Side-chain swaps in a minibinder against a DUF2513 domain-containing protein

The starting design was a 63-residue minibinder that laid two helices against the strands and neighboring loops of a DUF2513 domain-containing protein. All structures described here are models, and the changes in binding are computed estimates that no experiment has checked.

Target sequence: MKFNPEIARDILLDIEELHQHPESFVFSTSEKFNRAKKYDIDSISYHCDKLAEAGYIKWEPQYASDVLYIGFIGGITYDGHQFLETVRSEKIWRETKARTKKLGVVTINILSQIASNIISEMINGPK

Starting binder sequence: SAIREEMAKLRIAIAKTARIIGRIKAGGMTKKAKKEVEYYENIAMKLFNRLKRLEKLDAELNQ

Computed backbone of the complex, before any changes:
């Protein structure tokens, strides 16, 4: 499955709104999400996996035969919050997506670096 | 230990709850099925939160 930055950002924004520290956010269908309910559950679970691998969320899925039965999200990490703040702005997000599309290579680390570069350009001007 | 025995029971209960949810979902997500899934999701949440509290306690007692 191909990584989609839009799905990853929608999941983070939804977790920020829905997760009530220190309790876990629990889901087994897309309908538990707000923005992310429009995606199928396999896309949601895949992107939760990638966000967890990047260290952005605490994530404990229960799979059977490669199908998600239920997922537990313990919250957004410190690094996850920092990433979310860089991509929260619609202006920065739109430009981040445009630049990542031109590159053809999309990982969370590259996405984060591009978003940070855009912010630096807005503050300091282009190099 | 009694703590680790309870943790093992909770992991089994969480897995059973996940399988129940999976079977409901496989039968089709009617309005009734959505309510049943929400019921079992709440049970799973409580079991998982209790497991996380016990895992923290076990780690603290075995430092």
């Amino acid at each position: 499955m191909k990584f989609n930055p839009e799905i990853a950002r929608d999941i983070l924004l939804d977790i920020e709104e829905l997760h009530q520290h220190p309790e876990s956010f629990v889901f087994s269908t897309s309908e538990k999400f707000n923005r992310a309910k429009k995606y199928d559950i396999d896309s949601i679970s895949y992107h939760c996996d990638k966000l967890a691998e990047a260290g952005y969320i605490k994530w404990e899925p229960q799979y059977a035969s490669d199908v998600l039965y239920i997922g537990f999200i313990g919250g957004i990490t410190y690094d996850g919050h920092q990433f979310l703040e860089t991509v929260r702005s619609e202006k920065i997000w739109r430009e981040t997506k445009a630049r990542t599309k031109k590159l053809g290579v999309v990982t969370i680390n590259i996405l984060s670096q591009i978003a940070s570069n855009i912010i630096s350009e807005m503050i300091n001007g282009p190099k | 230990s009694a703590i680790r025995e309870e943790m093992a029971k909770l992991r089994i209960a969480i897995a059973k709850t996940a399988r129940i949810i999976g079977r409901i979902k496989a039968g089709g997500m009617t309005k009734k099925a959505k309510k049943e899934v929400e019921y079992y999701e709440n049970i799973a949440m409580k079991l998982f939160n209790r497991l996380k509290r016990l895992e923290k306690l076990d780690a603290e007692l075995n430092q």

On the binder's first helix, Ile14 lay against the target's Phe72, Ala18 and Arg19 met Tyr69, and Lys25 hydrogen-bonded to the target backbone. On its second helix, Glu41 engaged the target's Ser28 and Lys32, Ala44 and Phe48 touched Phe72, Asn49 bonded to Ser24, and Lys52 paired with Glu60. Each round altered the working design, the best one so far, and was compared with it. Swaps always refer to binder residues.

Round 1 made the swaps Val37→Ile and Asn49→Gln, and predicted binding was weaker. Both side chains at 37 only grazed the target's Ser28. Gln49 still touched the target's Glu23 but lost the hydrogen bonds to the backbone and side chain of Ser24, perhaps because its extra methylene misplaced the amide.

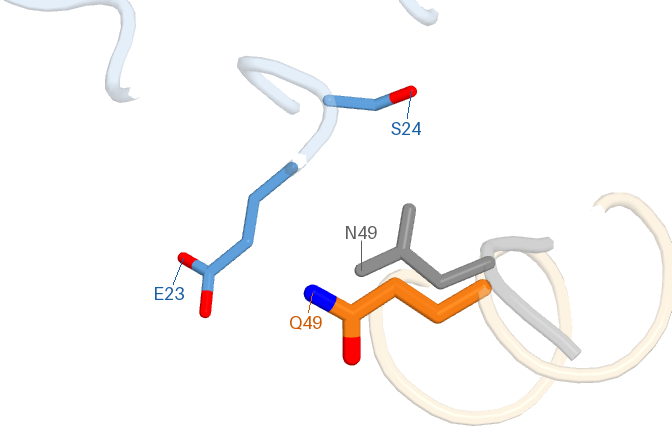
Asn49→Gln beside Glu23 and Ser24, with the old side chain in gray, the new one in orange and target residues in blue. Only one of the repeated predictions is pictured each time, with dashes for its possible hydrogen bonds; the text follows the consensus of the predictions, so the two can differ.

In round 2, Glu41→Ile with Asn49→Arg was predicted to bind worse. The variant had no reliable placement, so its contacts could not be read. Isoleucine cannot supply Glu41's hydrogen bonds to the target's Ser28 or its salt bridge with Lys32, and arginine is much longer than asparagine; either could have mattered.

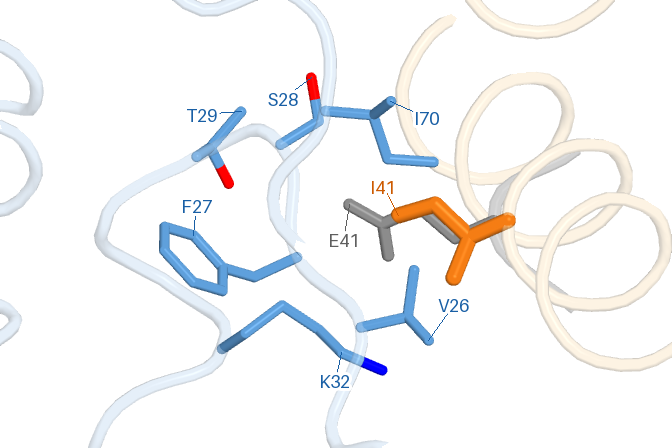
Glu41→Ile near the target's Phe27, Ser28 and Lys32.

Round 3 combined Ile14→Tyr and Arg19→Phe, which were predicted to destabilize the complex greatly. The original residues had rested on the target's Phe72 and Tyr69, respectively. The new rings may have been too bulky there, but the binding arrangement was too uncertain to tell.

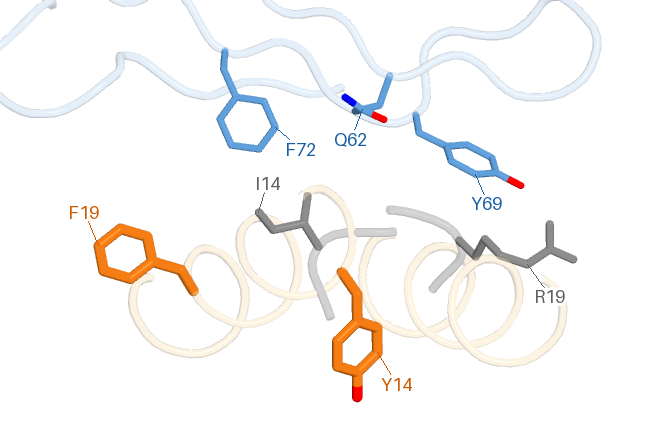
Ile14→Tyr and Arg19→Phe with the target's Gln62, Tyr69 and Phe72.

With Ala15→Trp and Lys34→Arg in round 4, predicted binding was much stronger. Neither position had made a consistent contact before. Trp15 now spread its broad ring against the target's Gln62 and Tyr69, while Arg19 lost its contact with Tyr69. On the second helix, Arg34 formed a salt bridge with the target's Glu31, possibly helped by its wide guanidinium group. Both swaps entered the working design, their separate contributions unresolved.

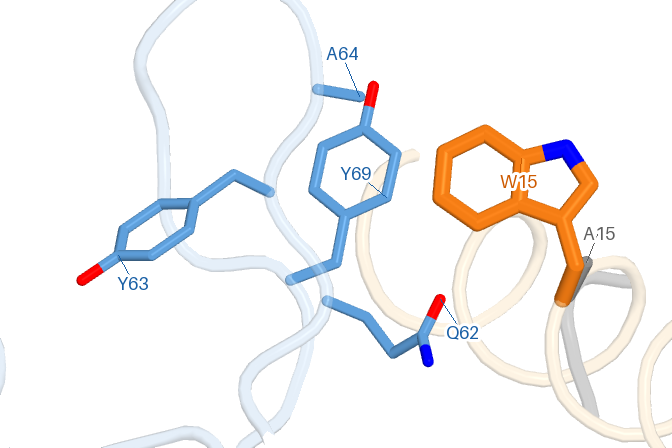
Ala15→Trp beside the target's Gln62 and Tyr69.

Round 5 introduced Lys25→Phe and Glu41→Gly, and the variant was predicted to bind far worse. It could not be positioned with confidence. Lys25 had donated hydrogen bonds to the backbone of the target's Ser28, Leu68 and Tyr69, which a phenyl ring cannot do, and glycine left no side chain to reach Ser28 or Lys32.

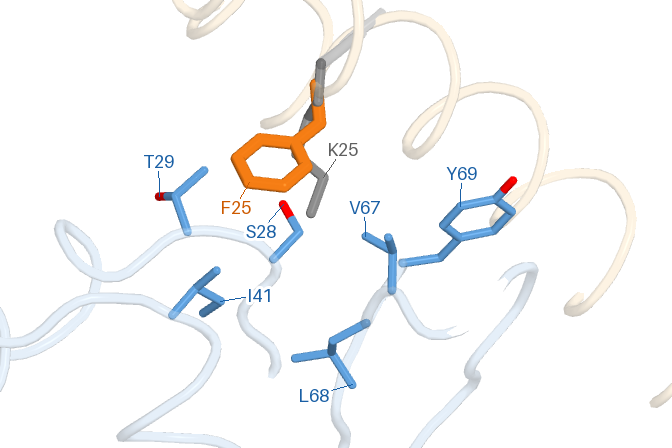
Lys25→Phe, laid onto the earlier design's pose, near the target's Ser28, Leu68 and Tyr69.

Phe48→Ala, alone in round 6, made predicted binding much weaker. Phenylalanine had covered the target's Ser24, Glu60 and Phe72, whereas alanine reached only Phe72. Asn49 gained contact with Glu23 but lost its bond to the Ser24 side chain, and Lys25 lost its bond to Tyr69. Emptying this site apparently disturbed the wider interface.

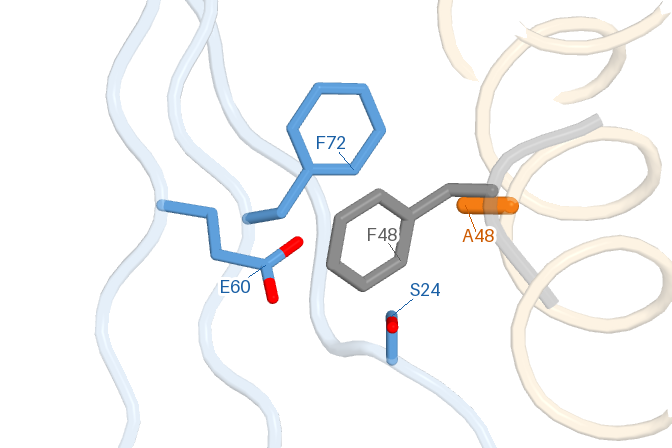
Phe48→Ala with the target's Ser24, Glu60 and Phe72.

Round 7 tried Phe48→Ile, which was predicted to destabilize the complex. Isoleucine likewise met only the target's Phe72, and Asn49 again touched Glu23 while losing its bond to the Ser24 side chain. The penalty was smaller than with alanine, suggesting that hydrophobic bulk helped but could not replace a ring spanning Ser24 and Glu60.

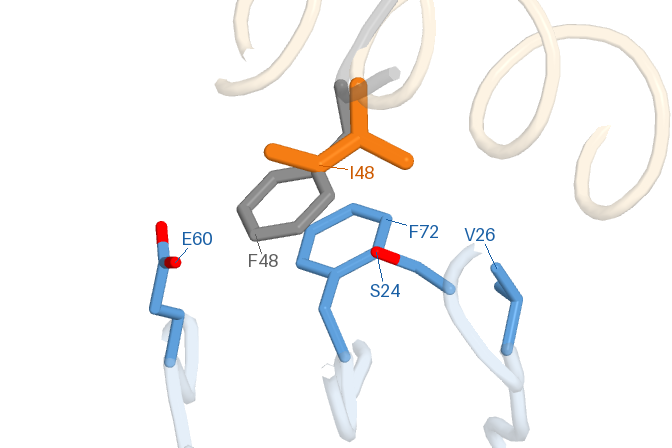
Phe48→Ile among the target's Ser24, Val26, Glu60 and Phe72.

In round 8, Trp15→Ala and Met45→Ser left predicted binding essentially unchanged. Ala15 only brushed the target's Gln62, Ser45 kept methionine's contact with Val26, and Asn49 picked up Glu23. This cast doubt on tryptophan's share of the round 4 gain and pointed toward Arg34, although Ser45 could have offset a loss. The working design retained Trp15 and Met45.

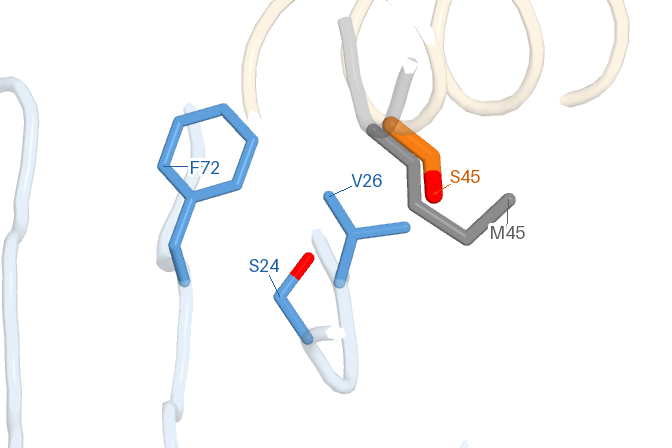
Met45→Ser near the target's Ser24, Val26 and Phe72.

Round 9 paired Phe48→Glu with Asn49→Tyr, and predicted binding fell sharply. No dependable pose emerged. A carboxylate at 48 would sit close to the target's like-charged Glu60, and tyrosine would be unlikely to reproduce asparagine's compact bonding to Ser24.

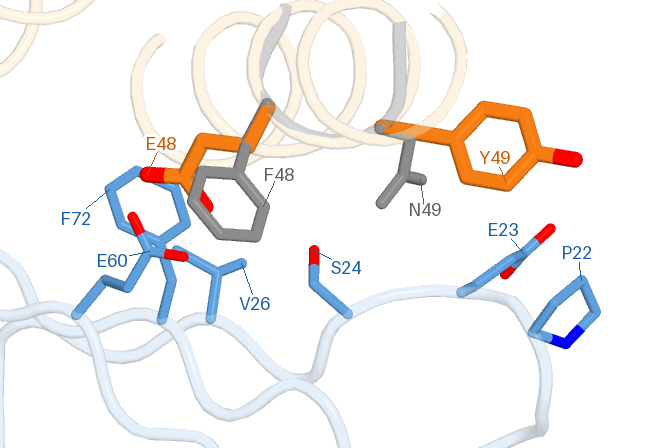
Phe48→Glu and Asn49→Tyr, laid onto the earlier design's pose, near the target's Glu23, Ser24, Glu60 and Phe72.

The round 10 variant, carrying Ala18→Val and Ile21→Thr, was predicted to bind much worse. Val18 kept the contacts with the target's Gln62 and Tyr69 and added Ile70, Thr21 stayed against Ile70, and Asn49 gained Glu23. These contacts did not explain the decline. Valine may have crowded the strands, or polar threonine may have been a poorer partner for Ile70.

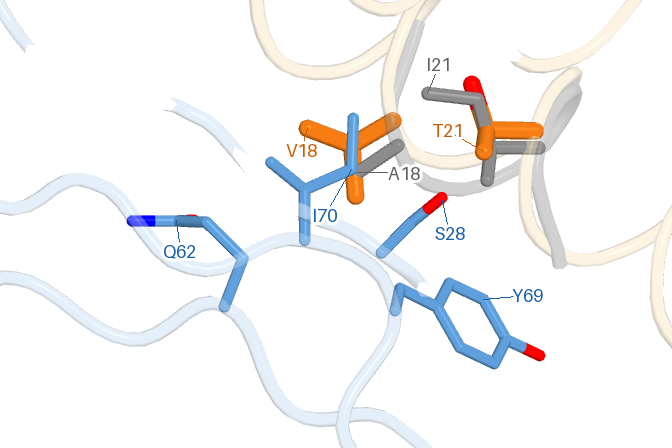
Ala18→Val and Ile21→Thr facing the target's Gln62, Tyr69 and Ile70.

Ile14→Ala and Ala44→Pro followed in round 11 and were predicted to destabilize the complex severely. Both original residues had leaned on the target's Phe72, and the variant's placement was uncertain. Alanine offers less nonpolar surface than isoleucine, while proline probably distorted the second helix.

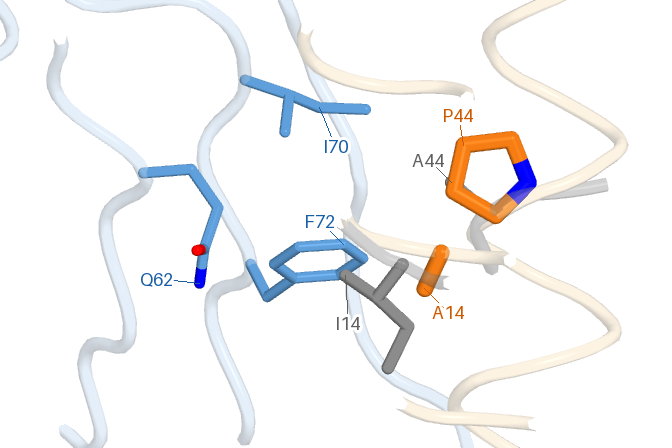
Ile14→Ala and Ala44→Pro near the target's Ile70 and Phe72.

Round 12 tested Ile21→Leu with Val37→Leu, giving weaker predicted binding. Leu21 touched the target's Ser28 as well as Ile70, and Leu37 skimmed Thr29 as well as Ser28. The binder's Lys25 and Met29 also came against Thr29. The contacts broadened, so they offered no clear reason for the loss.

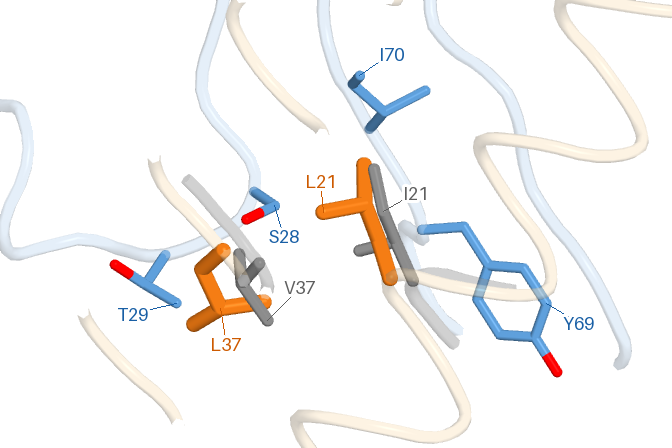
Ile21→Leu and Val37→Leu near the target's Ser28, Thr29 and Ile70.

In round 13, the single swap Lys25→Tyr was predicted to bind far worse. The model did not settle on a trustworthy arrangement. This isolated position 25 as sensitive: a rigid phenol presumably could not replace a flexible chain presenting an ammonium group to the backbone carbonyls of the target's Ser28, Leu68 and Tyr69.

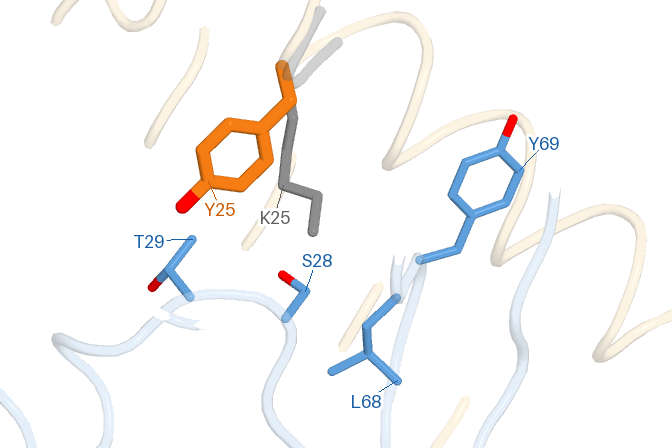
Lys25→Tyr, laid onto the earlier design's pose, near the target's Ser28, Leu68 and Tyr69.

Round 14 brought Met45→Phe and Phe48→His, which together were predicted to stabilize the complex. Phe45 extended methionine's contact with the target's Val26 to Glu23 and Ser24. His48 remained against Phe72 and hydrogen-bonded to Ser24 and Glu60, which phenylalanine had merely touched, so a polar ring plausibly suited this mixed surface. The binder's Arg19 regained Tyr69, and Asn49 met Glu23. Both swaps were carried forward, and neither could be credited alone.

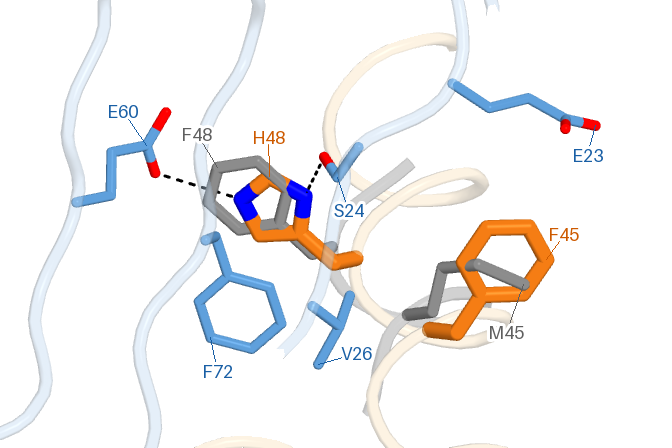
Met45→Phe and Phe48→His with the target's Glu23, Ser24, Val26, Glu60 and Phe72.

With Ala18→Gly in round 15, predicted binding was stronger. Alanine had pressed on the target's Gln62 and Tyr69, while glycine only lightly touched these and Ile70. A hydrogen bond involving backbone appeared between the binder's Trp15 and Gln62. Removing the methyl group may have let the helix settle closer, outweighing glycine's usual cost to helix stability. Gly18 joined the working design.

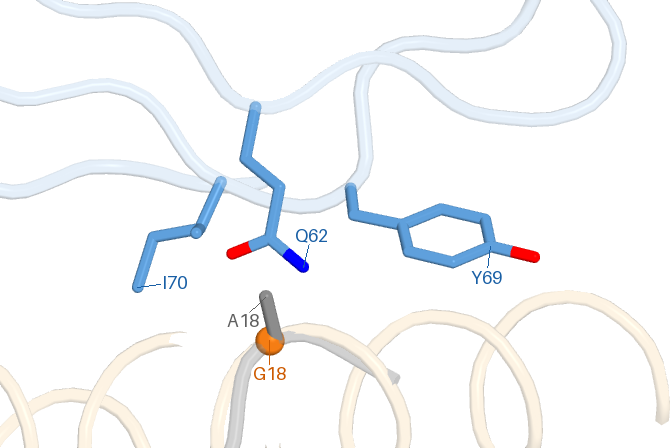
Ala18→Gly opposite the target's Gln62, Tyr69 and Ile70.

Round 16 applied Gly18→Leu and Glu41→Met, and the variant was predicted to bind much worse. Its position on the target was unresolved. Leucine put bulk where there seemed to be little room, and methionine lacked the carboxylate that had engaged the target's Ser28 and Lys32.

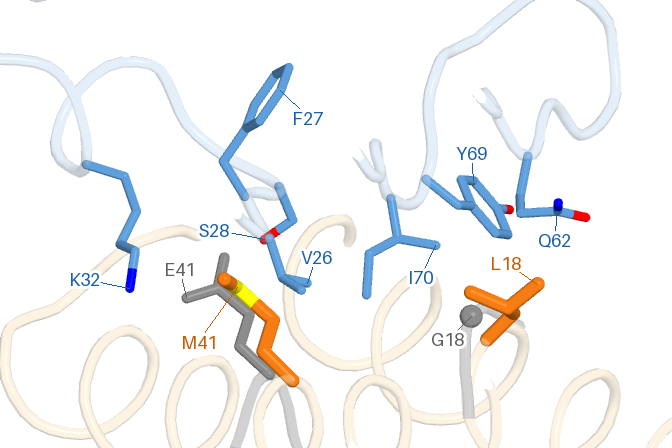
Gly18→Leu and Glu41→Met near the target's Ser28, Lys32, Gln62 and Tyr69.

In round 17, Val37→His and Asn49→Thr weakened predicted binding substantially. His37 formed a hydrogen bond to the target's Ser28, which valine had only grazed, and Trp15 gained packing against Gln62. Thr49, however, held no consistent contact, giving up Glu23 and the bonds to Ser24. As in round 1, losing those bonds was a plausible cause, although position 37 changed both times.

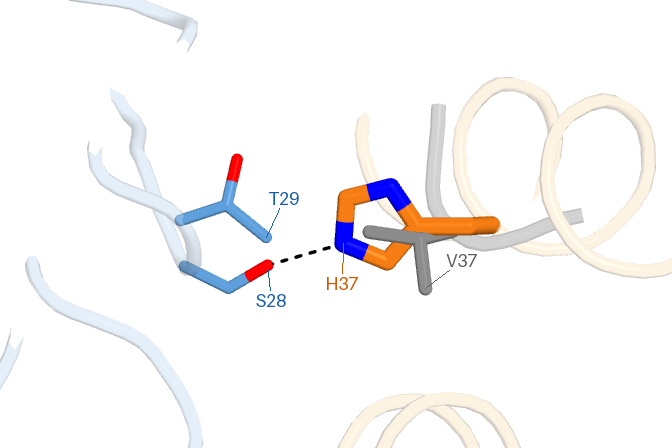
Val37→His beside the target's Ser28 and Thr29.

Round 18 made the conservative swaps Lys25→Arg and Glu41→Gln, which were predicted to destabilize the complex greatly. Arg25 preserved the hydrogen bonds to the target backbone but no longer packed against Ser28. Gln41 still bonded to the Ser28 backbone but lost the bond to its side chain, and it touched Lys32 without a salt bridge. The missing negative charge, arginine's bulk, or both may have been responsible.

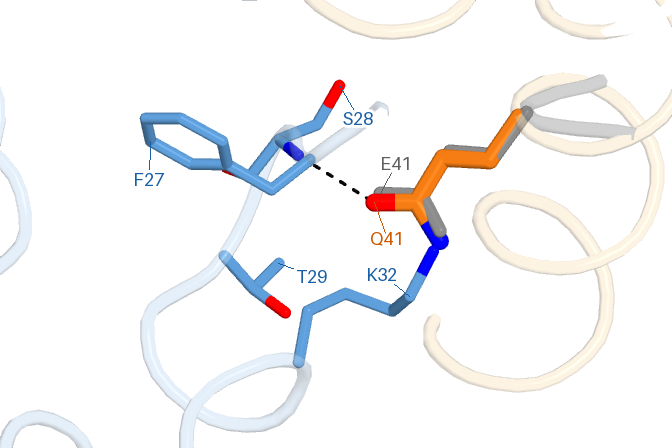
Glu41→Gln with the target's Phe27, Ser28, Thr29 and Lys32.

Lys25→Gln with Glu41→Ala, in round 19, left predicted binding far weaker. No credible pose was obtained. Glutamine is shorter than lysine and uncharged, and alanine cannot form glutamate's polar bonds, so the network around the target's Ser28 was probably lost.

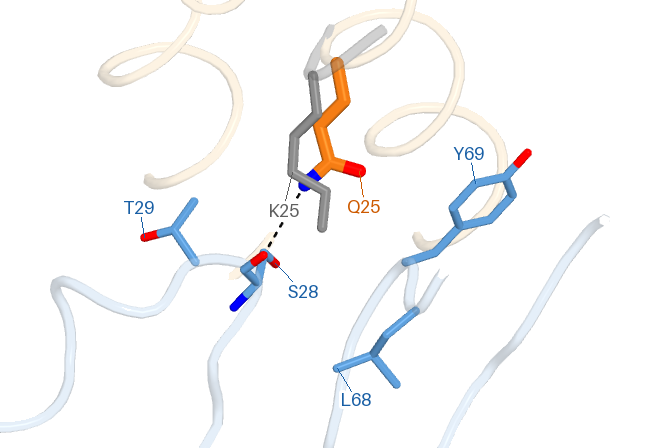
Lys25→Gln near the target's Ser28, Leu68 and Tyr69.

The best design overall came from round 15 and carried Ala15→Trp, Ala18→Gly, Lys34→Arg, Met45→Phe and Phe48→His. Its interface was modeled with confidence, and it was predicted to bind much better than the starting design.

Final binder sequence: SAIREEMAKLRIAIWKTGRIIGRIKAGGMTKKARKEVEYYENIAFKLHNRLKRLEKLDAELNQ

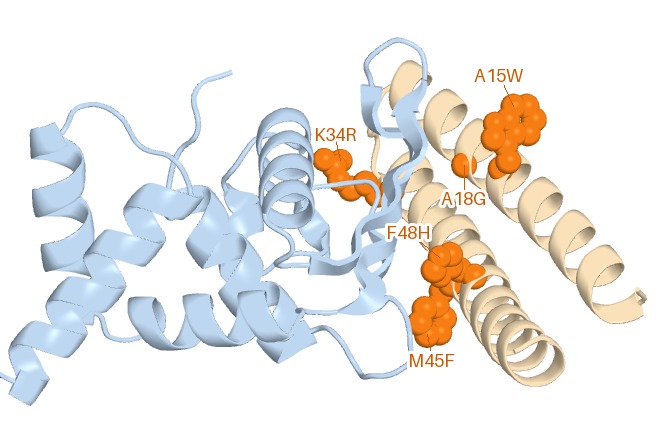
The final complex, with the target in pale blue, the binder in pale orange and side chains that differ from the start as orange spheres.

Against this target, the predictions favored charged side chains around the Ser28 loop and its adjoining helix: binder Lys25 for the backbone of Ser28, Leu68 and Tyr69, Glu41 for Ser28 and Lys32, and Arg34 for Glu31. Near the target's Ser24 and Glu60, they favored a ring at 48, best as histidine alongside Phe45, with Asn49 bonding to Ser24 and Lys52 pairing with Glu60. Nonpolar Ile14 and Ala44 covered the target's Phe72, and Ile21 covered Ile70. Position 18 did best as glycine, while the value of Trp15 remained uncertain.

The predictions disfavored aromatic residues at 25, aliphatic ones at 48 and added bulk at 18. Variants that removed the charge at 41, replaced Asn49 or put proline at 44 also fared worse, although these swaps, like the larger residues at 18, were only tested in pairs.